# Antibody Fv substitutions at an interface with ornithine carbamoyltransferase

The target was ornithine carbamoyltransferase.

Target sequence: MDCVMCGLANGVEPDAVYFADDDIVAVTPLRKMSRVHYVLLPREHIDDLPTLLRDHPKLAAKIMQRAAEIATERKIDATGYRLVWNFGPDTKQRIPHPHLHLLGGQRMTDTLA

Starting Fv, with heavy (HC) and light (LC) chains each numbered sequentially: VH: QVQLVQSGAEVKKPGASVKVSCKASGYTFTEFNIHWVRQAPGQGLEWMGYINPYTGNTKYNEKFKGKATMTSDTSASTAYMELSSLRSDDTAVYYCARKVDIVPYLAYWGQGTTVTVSS VL: DIVMTQSPSTLSASVGDRVTITCKASQSINYNLAWYQQKPGKAPKLLISDVSELLSGVPSRFSGSGSGTEFTLTISSLQPDDFATYFCQQNYDYPLTFGQGTKLEIK

Backbone model:
């Protein structure tokens, strides 16, 4: 119960859920950072992003593919979107369970950091 | 087809309590929160809170803490809201509601339950 | 609490008119705003989510725009079925809050 993201994947906040299957959950955060903003995460608990990429590379790819599909469903595929993974304290990451931000639906700056 | 059917109108005296029911059908009851919204006569809408029928967890608008108690019965696919220590300013229509499947906004609403508190 | 303020409180218009209803948030809510329609004795009906996304079955004469603190609902050519009360609602932070409503009346 210490992993907030595992709670999201297991129905603790059902109103936030946009999509869920056996492998992936996509949720809408309450305080969205862009007009279209989803957080996609593995349903399975995974300790951090390096572990996801090293030990579960097919799942990492599947999460990014699902994000692109969601972008099409939300009609931001032509206007563009960003996929952002954060890892480590310089990124202000607070939750180690890996999660992918899908951001779009507005003009963005070209400042990446 | 998602449907929320609420219990009938209630007339109560000050100090009494009332329990409003909201029976859900057309979907898996435990997969969505049930929200409660009130509307006093001639007034706007006020969000009161929600219950998660799967976990039993609730979130209350601070304004209604101690006034409202939200529960659910998963075997009956029914959510309940009890109002205690009724006052005349609790007179309102009370709605239950559920979010749309794909966005977190309330689209499926019960028909409303009018609670009238008069001395 | 985030206060949602609508204007005008009452709007008189004729069939065929273009009408605009404004909603202002007491702080930035980015795009976390919905619009509802309510007719007397009926539950609210969700029209628009995330500022501008029309729900299935909502006529295309309805549109929404804005961001941050200022938002508009526009009906491009008013029909008899559109006379109702309209509410905005923020979904940025708890408690969820609604505007006070705009009653759209036939002139």
């Amino acid at each position: 119960m210490d992993c907030v993201m595992c709670g999201l994947a297991n129905g603790v906040e059902p109103d936030a859920v946009y999509f869920a299957d056996d492998d992936i959950v996509a949720v809408t955060p309450l305080r969205k950072m862009s007009r279209v903003h989803y957080v996609l995460l593995p349903r399975e608990h995974i300790d951090d992003l390096p572990t996801l990429l090293r030990d579960h590379p097919k799942l990492a790819a599947k999460i990014m593919q699902r994000a692109a599909e969601i972008a099409t469903e939300r009609k931001i595929d032509a206007t563009g979107y960003r996929l952002v993974w954060n890892f480590g304290p310089d990124t202000k990451q607070r939750i180690p369970h890996p999660h992918l931000h899908l951001l779009g639906g507005q003009r963005m700056t070209d400042t990446l950091a | 087809q998602v449907q929320l059917v609420q219990s009938g109108a209630e007339v109560k005296k000050p100090g009494a309590s009332v329990k409003v029911s909201c029976k859900a059908s057309g979907y898996t009851f435990t997969e969505f929160n049930i929200h409660w919204v009130r509307q006093a006569p001639g007034q706007g809408l006020e969000w009161m809170g929600y219950i998660n029928p799967y976990t039993g967890n609730t979130k209350y608008n601070e304004k209604f803490k101690g006034k409202a108690t939200m529960t659910s019965d998963t075997s009956a696919s029914t959510a309940y809201m009890e109002l205690s220590s009724l006052r005349s300013d609790d007179t309102a229509v009370y709605y239950c509601a559920r979010k749309v499947d794909i966005v977190p906004y309330l689209a499926y609403w019960g028909q409303g339950t009018t609670v009238t508190v008069s001395s | 609490d985030i206060v949602m303020t609508q204007s005008p409180s009452t709007l008189s218009a004729s069939v065929g008119d273009r009408v605009t209803i404004t909603c202002k948030a007491s702080q930035s809510i980015n795009y976390n705003l919905a619009w509802y329609q309510q007719k007397p004795g009926k539950a609210p009906k969700l029209l628009i989510s995330d500022v501008s996304e029309l729900l299935s079955g909502v006529p295309s004469r309805f549109s929404g725009s804005g961001s941050g603190t200022e938002f508009t609902l526009t009906i491009s050519s008013l029909q008899p079925d559109d006379f109702a009360t309209y509410f905005c609602q923020q979904n940025y932070d708890y408690p969820l809050t609604f505007g006070q409503g705009t009653k759209l009346e036939i002139k």

All structures and outcomes here were predicted computationally, and none was tested by experiment.

## CDR-H1 and CDR-L1

Step 1 applied HC E31Y+N33F to the starting design, the initial reference, and predicted affinity fell. HC N33 had rested against target P14 and D15 and hydrogen-bonded to D15, while HC E31 only grazed P14. The variant could not be placed reliably, so its contacts were unknown. A phenylalanine side chain cannot supply that hydrogen bond, a plausible cost, but neither substitution was tested alone.

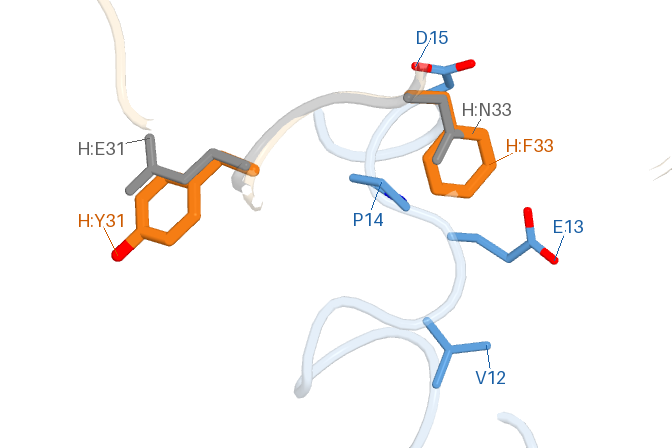
HC E31Y+N33F overlaid on the earlier pose near target V12, E13, P14 and D15, with old side chains gray, new ones orange and target residues blue. Each close-up shows one of several predicted models, with close polar atoms joined by dashes; the text counts only contacts that most of the models share.

Step 2, LC Y31F, was predicted to weaken binding. This CDR-L1 tyrosine had lain against target R35 and Q106, and the variant gave no trustworthy pose. Only the hydroxyl was removed, suggesting that a polar tip suited these polar neighbours.

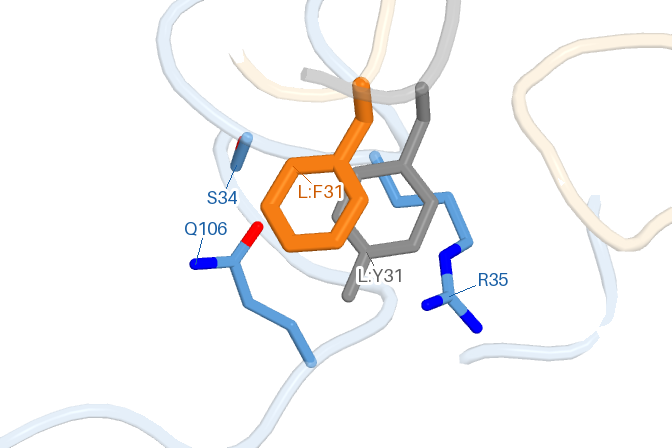
LC Y31F beside target S34, R35 and Q106.

## CDR-H3, CDR-H1 and CDR-H2

In step 3, HC I102K was predicted to bind better and became the reference. Like the isoleucine, the CDR-H3 lysine packed against Y18 on a target strand, and it also formed a salt bridge with E73 on a target helix. Its long hydrocarbon stem and charged tip probably served both neighbours. Elsewhere, HC K99 lost its hydrogen bond to the target V17 backbone, and LC D50 its salt bridge with target R74.

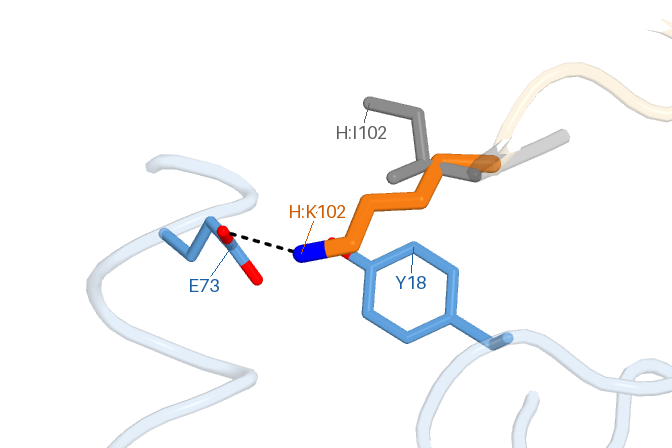
HC I102K with target Y18 and E73.

Step 4 added HC F32K+Y54Q, and predicted affinity rose, so both were carried forward. In CDR-H1, F32 had brushed target P14 and D15, and the lysine extended this faint contact to V17. In CDR-H2, Y54 had skimmed target N10 and G11, whereas the glutamine hydrogen-bonded to the N10 backbone. Flexible polar side chains may have suited this stretch better than rings, though the gain could not be assigned to either substitution.

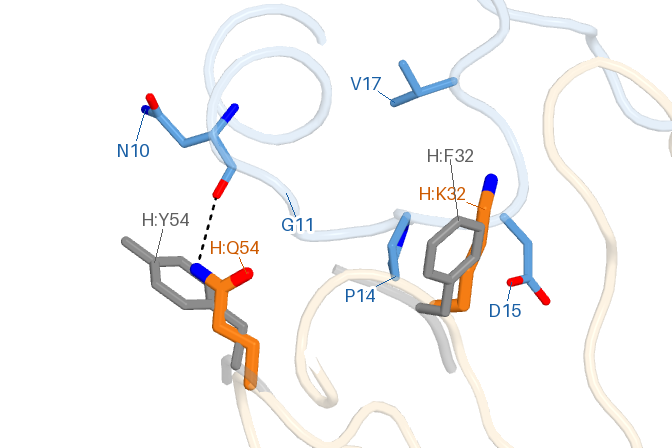
HC F32K+Y54Q with target N10, G11, P14, D15 and V17.

HC T55N, in step 5, left predicted binding about the same and was not kept. The CDR-H2 threonine had no persistent target contact, and the asparagine only just reached target V12. A new hydrogen bond from LC N32 to the target K32 backbone brought no evident benefit.

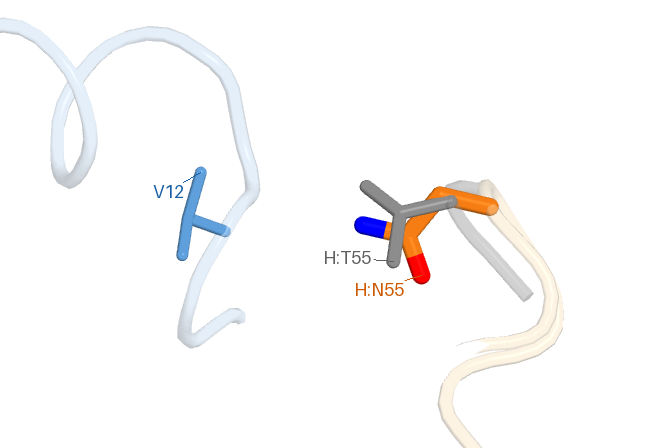
HC T55N near target V12.

## CDR-L2, CDR-H2 and CDR-L3

With LC D50Y in step 6, predicted binding was weaker. The CDR-L2 aspartate had formed a salt bridge with target K32. The tyrosine instead lay against target K32 and R74, and LC E53 lost its salt bridge with target R35. On this basic patch, packing apparently could not replace charge pairing.

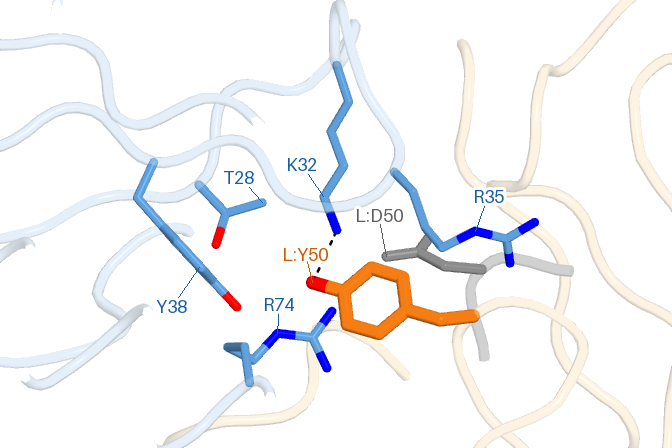
LC D50Y among target T28, K32, R35, Y38 and R74.

Step 7 combined HC N52D + LC Y92T, and predicted affinity was lower. The CDR-H2 aspartate stayed against target P14 but lacked the asparagine's hydrogen bond to the target V12 backbone. In CDR-L3, threonine contacted target R31 as tyrosine had. Gains elsewhere did not compensate: HC K32 bonded to the target V17 backbone, HC P104 met target T28, and LC D50 paired with target R74. Losing the amide hydrogen-bond donor was a possible cause, although the smaller LC side chain could also have mattered.

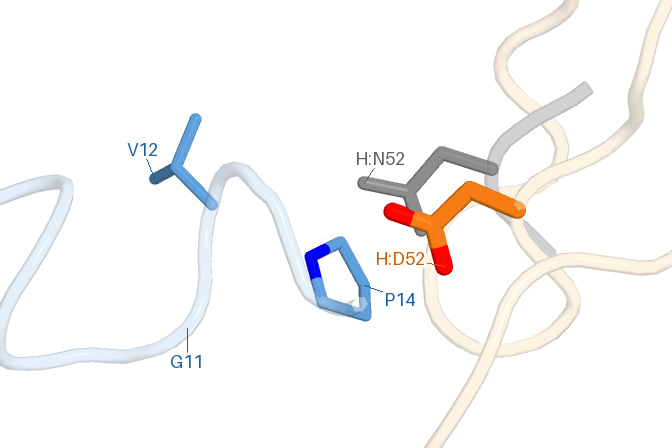
HC N52D with target G11, V12 and P14.

Step 8, LC Y92F, made little difference to predicted affinity, and the tyrosine stayed. Either ring packed against target R31, so the hydroxyl appeared dispensable here, unlike at LC position 31.

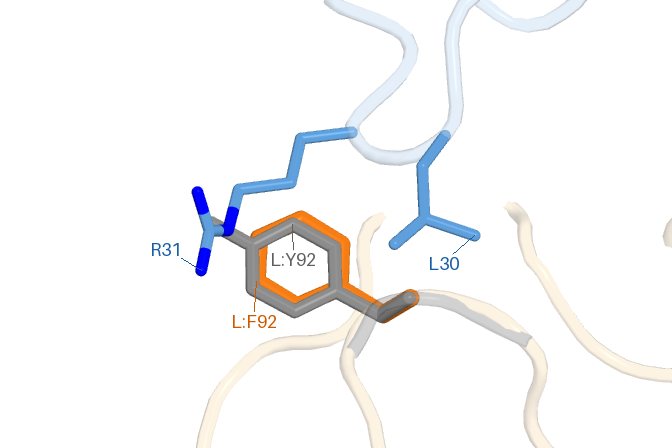
LC Y92F beside target L30 and R31.

## The heavy chain around target P14 and D15

The step 9 variant, HC E31W+H35Y, was predicted to bind worse. HC position 31 remained in marginal contact with target P14, and HC Y35 hydrogen-bonded to target D15 as the histidine had. LC N32 even gained a bond to the target K32 backbone. These contacts did not explain the decline.

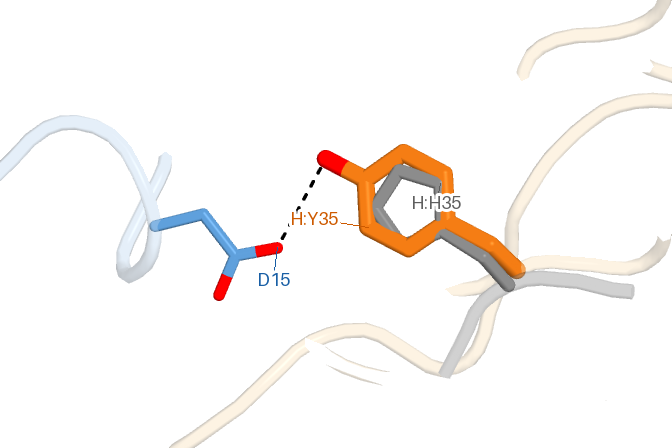
HC H35Y with target D15.

Step 10 tested HC K32Y, and predicted affinity fell. The lysine had lightly touched target P14, D15 and V17, while the tyrosine grazed only P14. Neighbouring HC N33 also lost its backbone hydrogen bond to target D15. A ring at HC position 32 may have shifted the loop unfavorably, consistent with step 4, where a ring was removed. The lysine was retained.

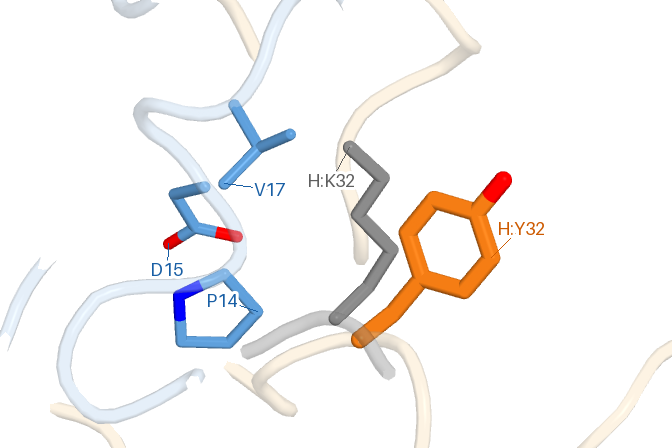
HC K32Y near target P14, D15 and V17.

## CDR-L3 and the edge of CDR-H2

LC L96F, in step 11, was predicted to strengthen binding and joined the reference. The CDR-L3 leucine had made no lasting target contact, whereas phenylalanine reached target L30. A backbone-to-backbone hydrogen bond also appeared between LC Y92 and target R31. The larger hydrophobic side chain probably filled space beside L30 and helped the two loops settle together.

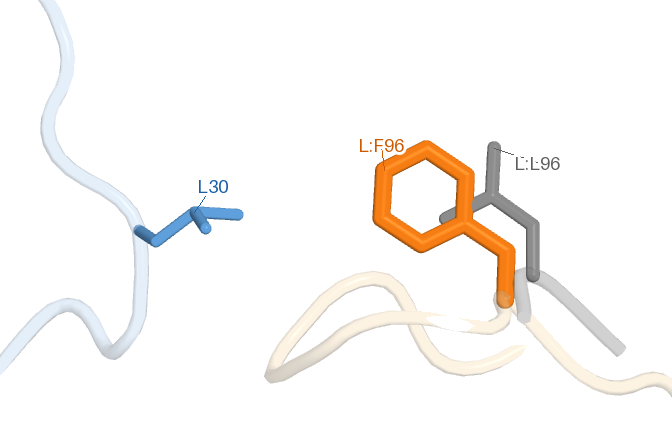
LC L96F with target L30.

Step 12 repeated HC T55N on this new reference, and predicted affinity was essentially unchanged. Asparagine again brushed target V12 where threonine had made no stable contact, and LC E53 stopped packing against target R35. HC position 55 seemed peripheral, and the threonine remained.

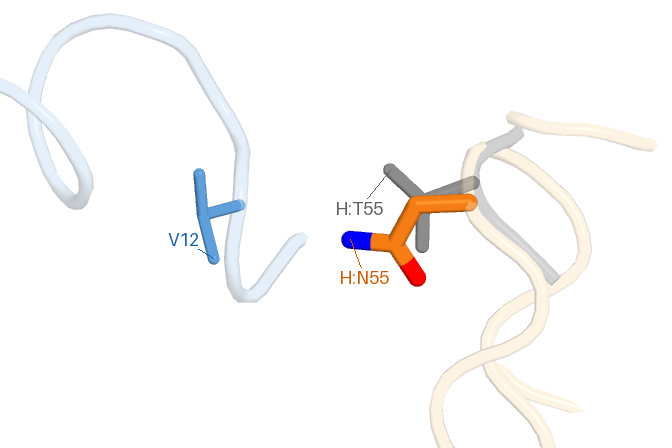
HC T55N beside target V12.

Step 13 revisited LC Y92F, with predicted binding again about level. Phenylalanine preserved both the packing and the backbone hydrogen bond with target R31, neither of which required a hydroxyl. The substitution was not carried forward.

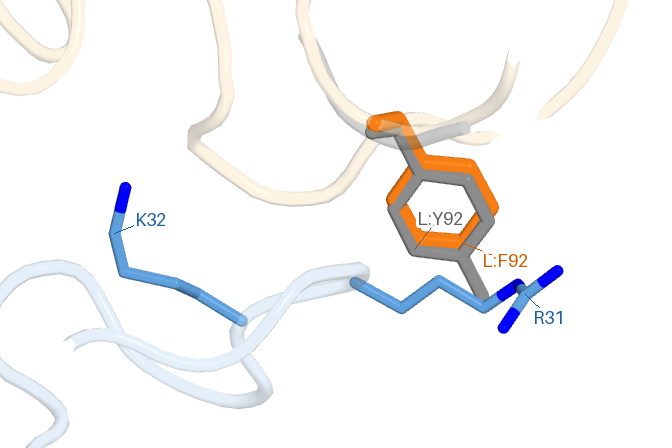
LC Y92F with target R31 and K32.

## Around target D15, R35 and L30

In step 14, HC K99H lowered predicted affinity. Both CDR-H3 side chains lay against target D15, but across the interface LC N32 lost a hydrogen bond to target K32. Histidine is shorter and mostly neutral, so it may have complemented the acidic D15 less well, although the lysine had shown no salt bridge there.

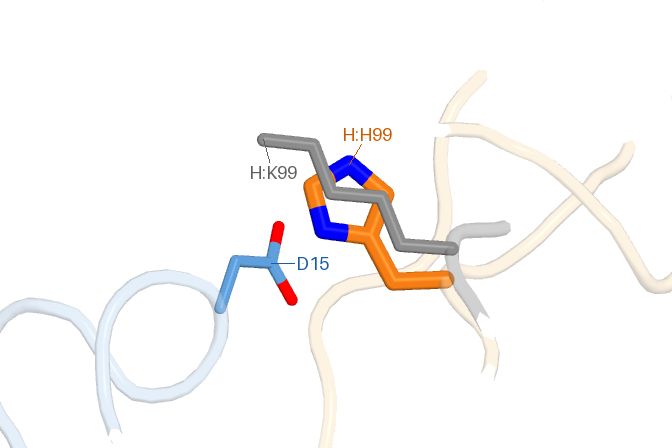
HC K99H beside target D15.

Step 15 introduced LC E53T, and predicted binding was weaker. The CDR-L2 glutamate had packed against target R35 and formed salt bridges with R35 and R74. Threonine, short and uncharged, held no consistent contact. A new hydrogen bond from LC S52 to target R35 apparently fell short of replacing the charge pairs.

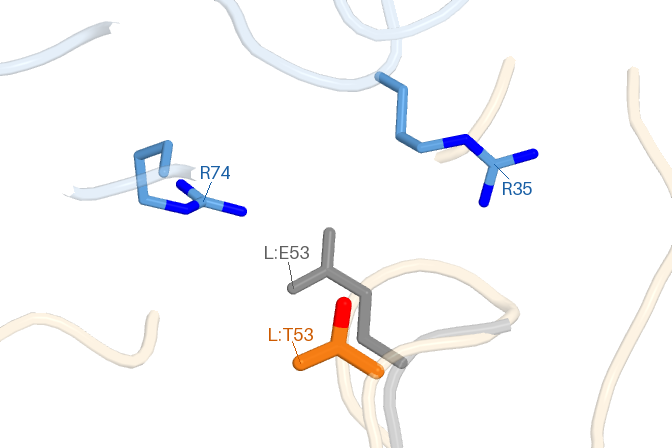
LC E53T with target R35 and R74.

With LC Y31N+Y94V in step 16, predicted affinity fell sharply. The CDR-L1 asparagine still lay against target R35 and hydrogen-bonded to Q106, where the tyrosine had packed against both. In CDR-L3, valine lost the tyrosine's contact with target L30, and the backbone bond between LC Y92 and target R31 disappeared. New hydrogen bonds from HC K32 to the backbone of target P14 and V17 did not offset this. Loosening of CDR-L3 was a reasonable explanation, but step 2 had shown that LC position 31 was sensitive too.

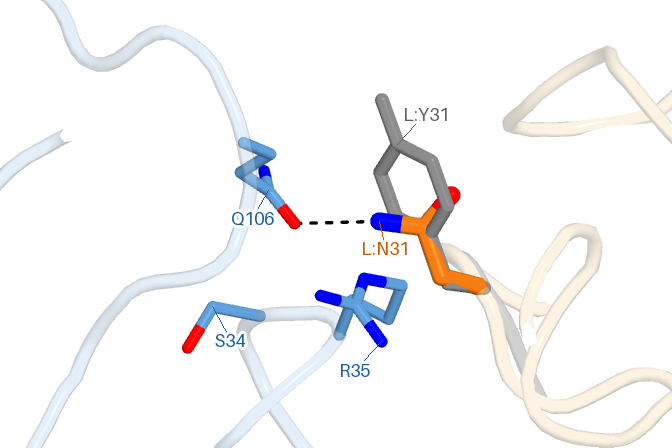
LC Y31N near target S34, R35 and Q106.

## The interface as a whole

The best design was the step 11 reference, carrying HC F32K+Y54Q+I102K and LC L96F. It was predicted to bind far better than the start, and its interface was modelled with moderate confidence.

Final sequence: VH: QVQLVQSGAEVKKPGASVKVSCKASGYTFTEKNIHWVRQAPGQGLEWMGYINPQTGNTKYNEKFKGKATMTSDTSASTAYMELSSLRSDDTAVYYCARKVDKVPYLAYWGQGTTVTVSS VL: DIVMTQSPSTLSASVGDRVTITCKASQSINYNLAWYQQKPGKAPKLLISDVSELLSGVPSRFSGSGSGTEFTLTISSLQPDDFATYFCQQNYDYPFTFGQGTKLEIK

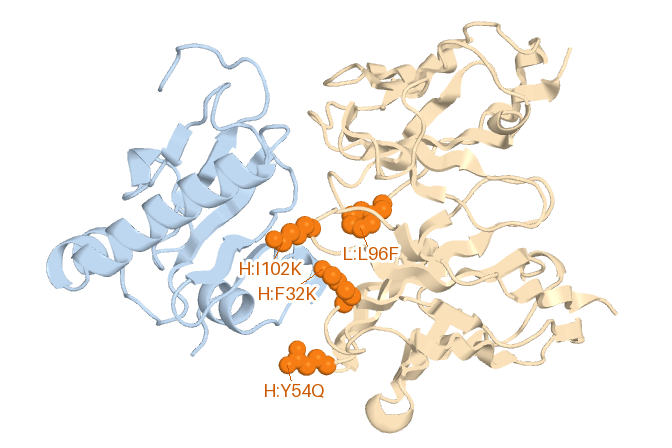
The whole final complex, with the target pale blue, the binder pale orange and the side chains of HC F32K+Y54Q+I102K and LC L96F as orange spheres.

On the heavy chain, the predictions favored hydrogen-bonding side chains along target V12 to D15: HC N33 and H35 for D15, HC Y50 for E13, and HC N52 for the V12 backbone. They also favored lysines, with HC K99 against target D15, HC K102 spanning target Y18 and E73, and HC K32 at the margin.

On the light chain, they favored acids facing the target's basic residues: LC D50 for K32 and LC E53 for R35 and R74. LC D93 paired with target R31, and LC N30 and N32 hydrogen-bonded to target K32, though these were never varied. Aromatic rings supplied the packing, with LC Y94 and F96 on target L30, tyrosine or phenylalanine at LC 92 on target R31, and tyrosine at LC 31 on target R35 and Q106.

The predictions disfavored replacing the CDR-L2 acids with neutral residues, removing the LC Y31 hydroxyl, and placing tyrosine at HC 32 or histidine at HC 99. Paired substitutions argued, less specifically, against large aromatics at HC 31, 33 and 35, an acid at HC 52, and small side chains in place of the light-chain rings.